The target is a YolD-like family protein from Dialister.

Target sequence: MNNNRARQFLPFNGLKGYDELLYEAGREKEARREITEDHAWKLSGELQLVERKMPVTVTYYDIDTYRTVTGKVEQIDKIFRVLQVAGRRIYFEDIWEVKVISCGEG

Starting binder sequence: MEKREKRRKKARNIFIRLREEARKAINRSKKASARDLLPLYILVDVAEELLKKYPEEDLPPSIRKEIEEIIKELKKQIKKLRKALKKLKQQ

None of these binders has been made or assayed, so every structure and every effect on binding is a prediction.

The first variant changes I to Q at position 42, in the binder's second helix, where isoleucine packs against target S44, L47, K78, R81 and F92. Predicted affinity is much lower than for the starting design, which remains the parent. Glutamine hydrogen-bonds to target R81 but gives up L47 and K78. Binder E21 also loses its salt bridge to R81, and binder L38 its contact with F92. A polar amide is probably a poor replacement for hydrocarbon in this partly nonpolar site.

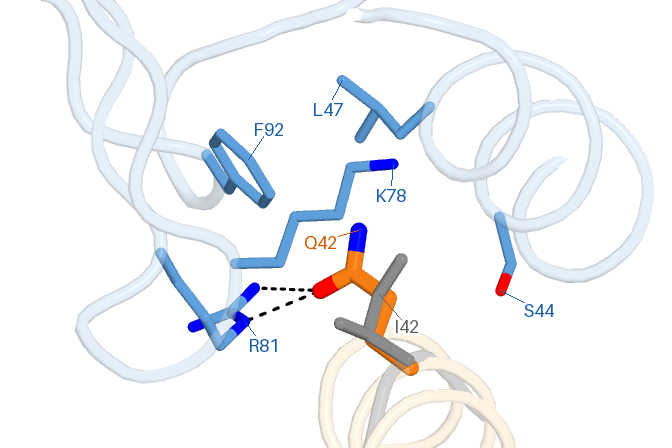
I to Q at binder position 42 with target S44, L47, K78, R81 and F92; close-ups show the old side chain in gray, the new in orange and target residues in blue. Throughout, dashed lines are the polar contacts of just the one model drawn; the discussion ignores those that don't recur across predictions.

The next variant combines E to N at position 21 with L to I at position 37. In the first helix, E21 lies against target I79 and F80 and forms a salt bridge with R81; L37, in the second, touches target E37. The pair is expected to hurt badly. No reliable complex emerges, so new contacts cannot be read. Asparagine lacks the charge and reach of glutamate, although the branched isoleucine could also be responsible.

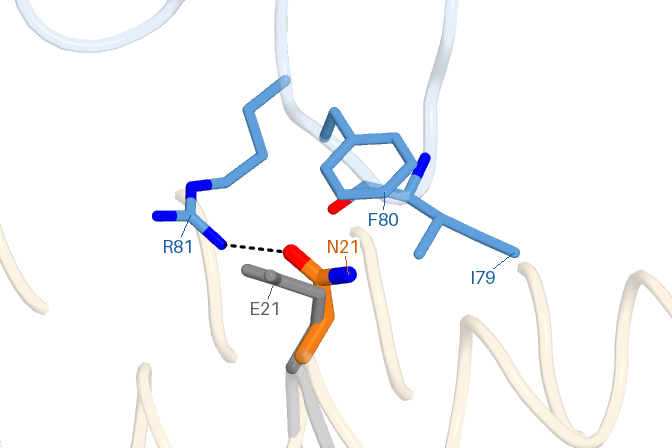
E to N at binder position 21, with target I79, F80 and R81.

E to I at position 21 is then paired with L to R at position 38, whose leucine rests on target L43, S44 and F92. Predicted affinity is far lower, and the binder's placement is uncertain. Isoleucine cannot form the salt bridge with target R81, and arginine would bring charge into a largely hydrophobic patch. Either could account for the loss.

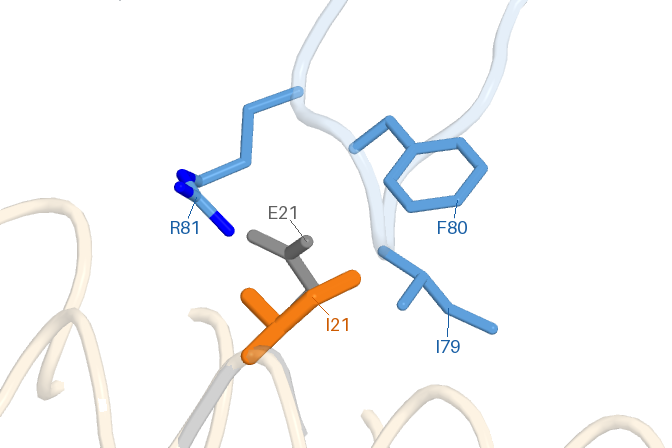
E to I at binder position 21, overlaid on the parent's pose, with target I79, F80 and R81.

Two neighbors change together, Y to F at position 41 and I to L at position 42. The tyrosine packs against target A40, W41 and S44, beside the site that isoleucine fills. These substitutions are expected to hurt considerably. Phenylalanine keeps the same partners, while leucine loses target K78 and gains a backbone hydrogen bond to Q48. Such modest changes explain the result poorly, though the exact branching at 42 or the hydroxyl at 41 may matter.

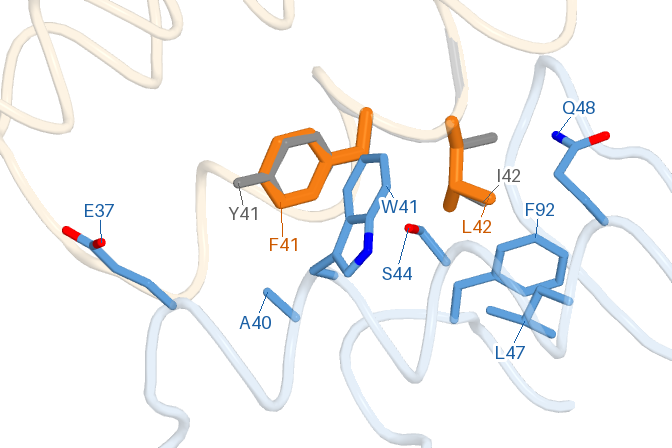
I to L at binder position 42 and Y to F at 41, with target residues including W41, S44, L47 and F92.

Another variant carries A to W at position 34 and R to N at position 82. Binder A34 sits against target T36, and R82, in the third helix, forms a salt bridge with target E37. Predicted affinity is much lower, with no dependable binding mode. Tryptophan may be too large for the space beside T36, and asparagine cannot preserve the charge pair, but the two effects are not separated.

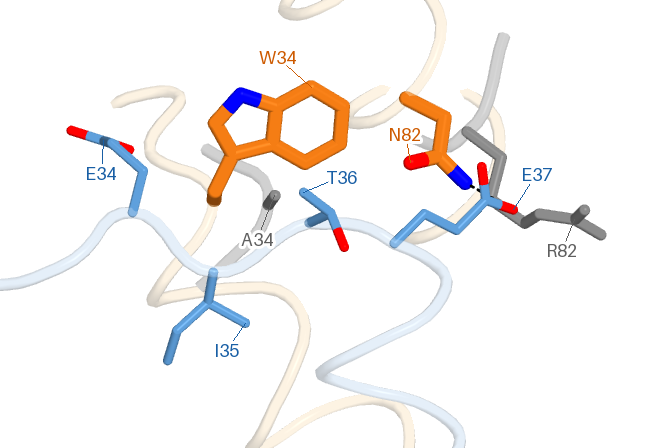
A to W at binder position 34 and R to N at 82, with target E34, I35, T36 and E37.

R to I at position 17 accompanies V to D at position 46. Binder R17 makes a salt bridge with target D77 and touches I79 and F80, while V46 contacts target K78 and I79. The combination is expected to hurt severely. Both new residues keep the packing partners, but the salt bridge disappears and binder I42 loses K78. One plausible cost is stripping water from an aspartate placed against the nonpolar I79.

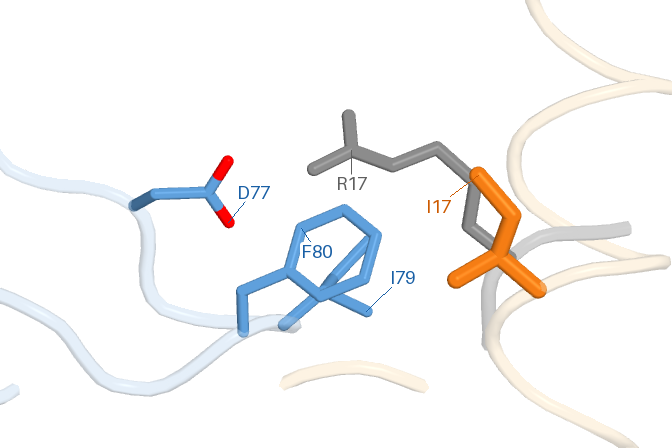
R to I at binder position 17, with target D77, I79 and F80.

The following substitutions are E to D at position 21 and V to Y at position 46, both at residues that touch target I79. Here predicted affinity is far lower, and the model cannot settle on a pose. Aspartate retains the charge but may fall short of target R81, and tyrosine may crowd the loop holding K78 and I79.

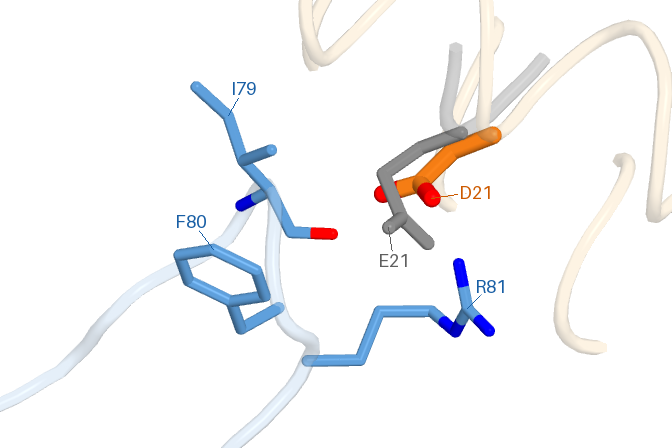
E to D at binder position 21, with target I79, F80 and R81.

R to I at position 17 returns, now with A to S at position 34, altering the residues that meet target D77 and T36, respectively. This pairing is expected to hurt greatly. Isoleucine again touches target I79 and F80 without the salt bridge, and serine trades packing on T36 for a hydrogen bond to the backbone of target I35. Binder E21 loses I79 and binder I42 loses K78. Isoleucine at 17 may disturb the fit along this loop, although it is never tried alone.

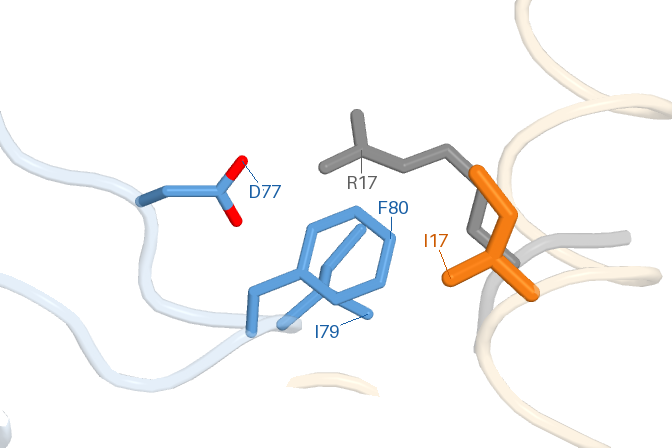
R to I at binder position 17, shown with target D77, I79 and F80.

R to L at position 17 is combined with D to L at position 45. The arginine pairs with target D77, and the aspartate lies against target Q48. Predicted affinity is lower. Binder L17 keeps I79 and F80 but cannot pair with D77, while L45 touches both S44 and Q48 on the target. Leucine presumably gains little from covering these polar residues.

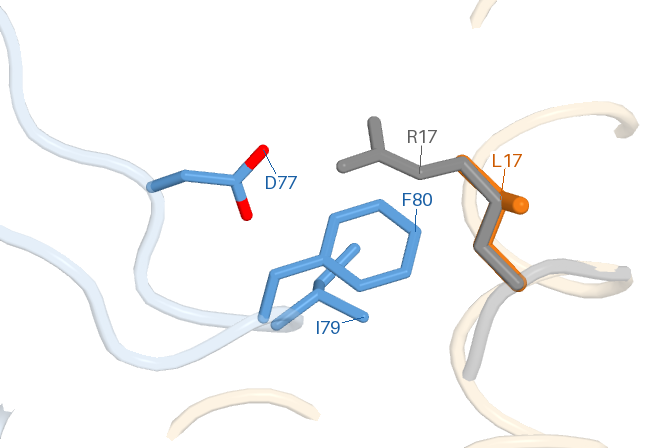
R to L at binder position 17, with target D77, I79 and F80.

A further variant has I to W at position 42, in the site lined by target L47 and F92, and L to I at position 85, a third-helix residue touching target E37. It is expected to hurt substantially, and its binding geometry is unresolved. The indole ring probably overfills the space that isoleucine occupies, though a contribution from position 85 cannot be excluded.

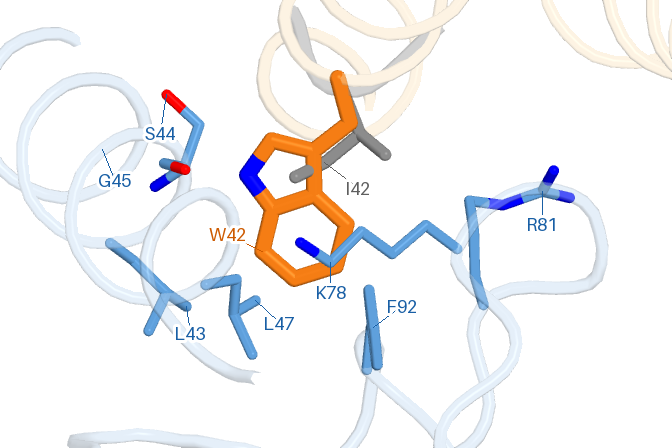
I to W at binder position 42, overlaid on the parent's pose, with target residues including S44, L47, K78, R81 and F92.

Y to G at position 41 comes with K to I at position 86. Binder Y41 covers target A40, W41 and S44, whereas K86 only grazes target E37. Predicted affinity is much lower, and no convincing complex forms in the model. The likelier cause is glycine, which removes a broad aromatic surface and may also loosen the helix.

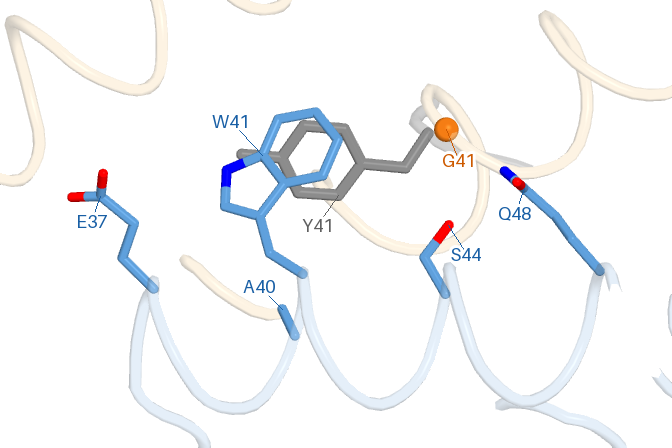
Y to G at binder position 41, with target E37, A40, W41, S44 and Q48.

Next come V to A at position 46, where valine meets target K78 and I79, and K to R at position 89, a third-helix residue without a persistent target contact. Together they are expected to help, and this variant becomes the parent. Alanine just brushes I79, and arginine forms a salt bridge with target E37. Binder L18 now packs against I79, and binder L43 against I79 and R81. The smaller residue may let the helices settle closer to the target loop, but the added charge pair could equally explain the gain.

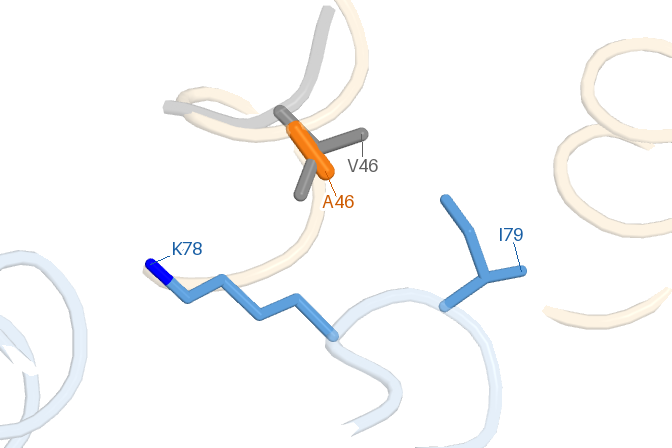
V to A at binder position 46, with target K78 and I79.

On this parent, L to K at position 37 alone replaces the leucine resting on target E37. Predicted affinity is far lower, and the binder has no well-defined position. A lysine beside a glutamate might seem attractive, but binder R82 and R89 already pair with that residue. More positive charge may be redundant, or leucine may be needed for packing.

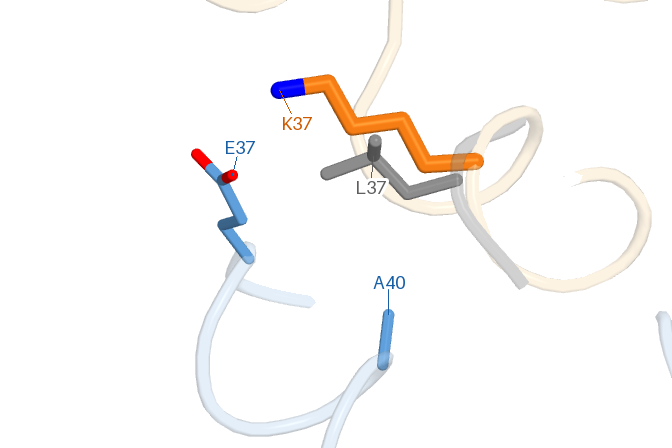
L to K at binder position 37, with target E37 and A40.

R to H at position 17 is joined by D to G at position 45. In the parent, R17 pairs with target D77 and touches F80, and D45 touches target Q48. Predicted affinity is higher, so both substitutions are carried forward. Histidine keeps F80 without the salt bridge, glycine scarcely reaches Q48, and binder L43 loses target R81. The D77 bridge thus appears dispensable in this setting. The contacts do not explain the gain, although a ring may suit F80, or removing aspartate may relieve an unfavorable approach to the target helix.

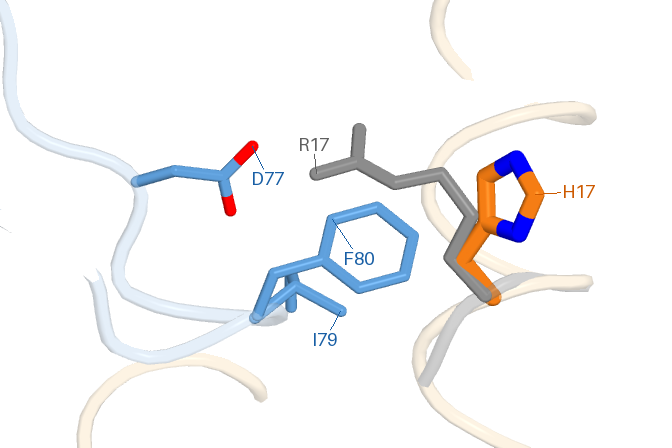
R to H at binder position 17, with target D77, I79 and F80.

The next variant introduces H to W at position 17 and Y to W at position 41. Binder H17 touches target F80; Y41 packs on target A40, W41 and S44 and has a backbone hydrogen bond to Q48. The two tryptophans are expected to hurt markedly, and the pose cannot be trusted. One or both sites may lack room for a larger ring system.

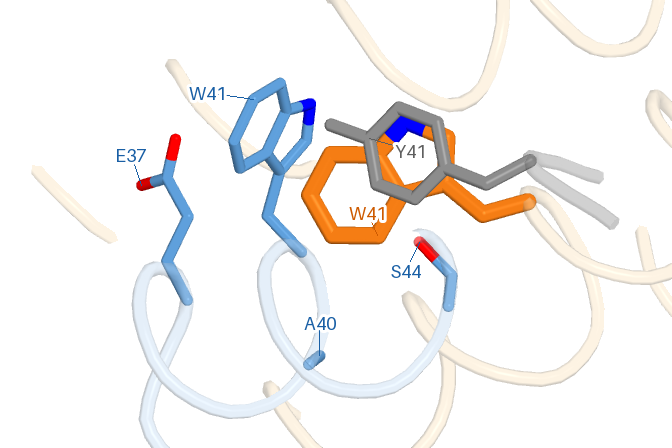
Y to W at binder position 41, with target E37, A40, W41 and S44.

L to V at position 18, which contacts target I79, is tried with I to V at position 42, which contacts target S44, L47, K78, R81 and F92. Relative to the parent, predicted affinity is lower. Binder V18 still touches I79, but V42 no longer reaches L47, and binder A46 loses a contact with K78. Valine probably underfills the site at 42, though the shorter residue at 18 may share the cost.

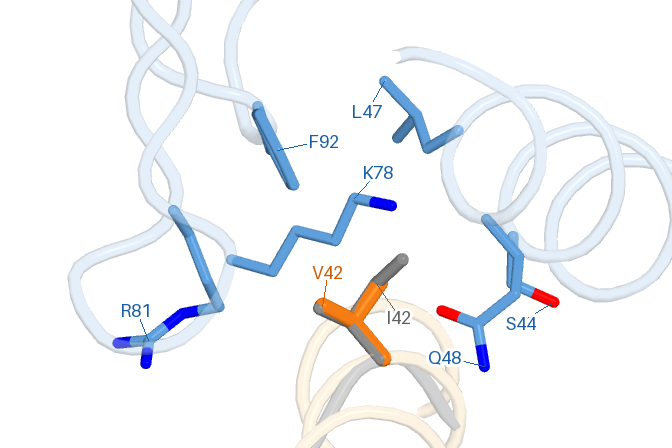
I to V at binder position 42, with target S44, L47, Q48, K78, R81 and F92.

Tyrosines enter through I to Y at position 42 and R to Y at position 82, replacing the isoleucine beside target F92 and an arginine paired with target E37. This is expected to hurt a great deal, and no credible arrangement is found. Like tryptophan, tyrosine may be too bulky at 42, and it cannot supply the positive charge at 82.

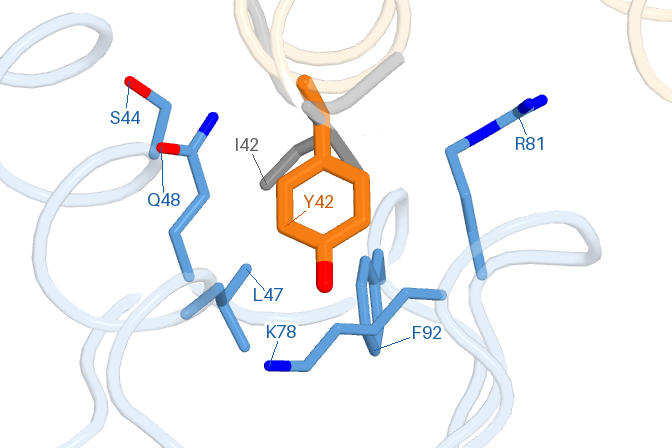
I to Y at binder position 42, with target S44, L47, Q48, K78, R81 and F92.

Y to L at position 41 is paired with L to Y at position 85, at residues that face target A40, W41 and S44 and target E37, respectively. Predicted affinity is much lower. Binder L41 keeps W41, S44 and the backbone hydrogen bond to Q48 but loses A40, which binder L37 now touches; Y85 still lies against E37. Leucine may cover the target helix less well than tyrosine, or the larger residue at 85 may fit poorly.

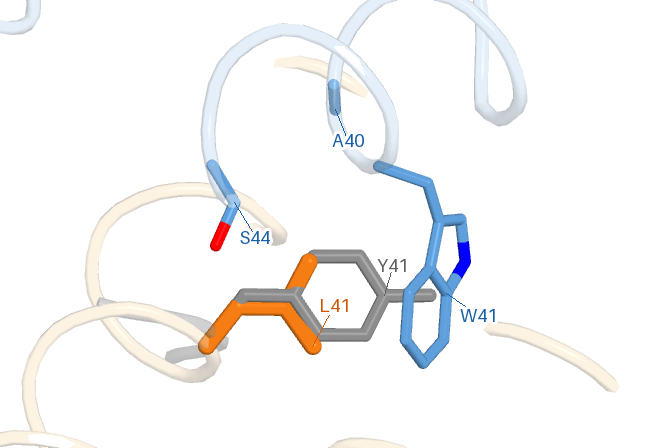
Y to L at binder position 41, with target A40, W41 and S44.

A to V at position 32 changes a residue in the loop before the binder's second helix that makes no lasting contact with the target. The substitution is expected to help and is kept. Valine does not engage the target either, but binder L43 regains its packing against target R81. The effect is presumably indirect, perhaps through the way the loop positions the helix.

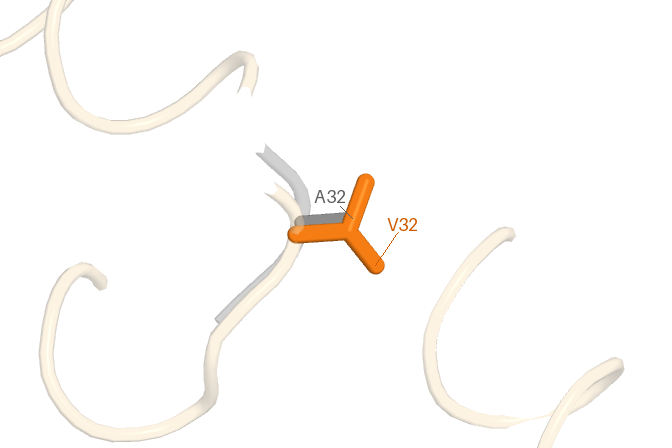
A to V at binder position 32, with no target residue close enough to be drawn.

This variant is the best overall, with a confidently modelled interface and much higher predicted affinity than the starting design. It carries R to H at position 17, A to V at 32, D to G at 45, V to A at 46 and K to R at 89.

Final binder sequence: MEKREKRRKKARNIFIHLREEARKAINRSKKVSARDLLPLYILVGAAEELLKKYPEEDLPPSIRKEIEEIIKELKKQIKKLRKALKKLRQQ

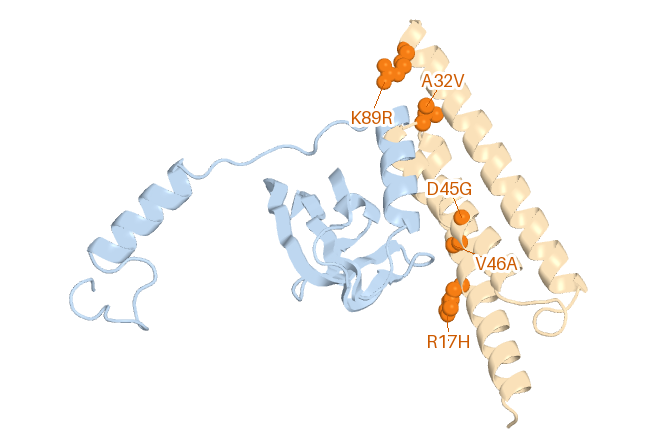
The final complex, with the target in pale blue, the binder in pale orange and side chains that differ from the start as orange spheres.

The predictions favor a binder whose second helix carries most of the interface with closely fitted side chains. Isoleucine at 42 suits the site around target L47 and F92, with leucine at 38 beside it and tyrosine at 41 across target A40, W41 and S44. Every variant that replaces one of these has lower predicted affinity, though most include a second substitution. Binder R35 adds hydrogen bonds to the backbone of target R33 and E93.

Target I79 and F80 are covered by binder I14, H17, L18, E21 and L43, and glutamate at 21 is favored for its salt bridge to target R81. At target E37, the models prefer arginine at binder position 82, with leucines at 37 and 85. The salt bridge from binder R89 is not evident in the final model. Small residues at 34, 45 and 46 and valine at loop position 32 complete the favored pattern.

The predictions argue against a polar residue at 42, lysine at 37 and, less directly, charge at 38 or 46 and large rings at 34, 42 or 46. A new hydrogen bond or an apparently complementary charge is not expected to help if it comes at the expense of close packing.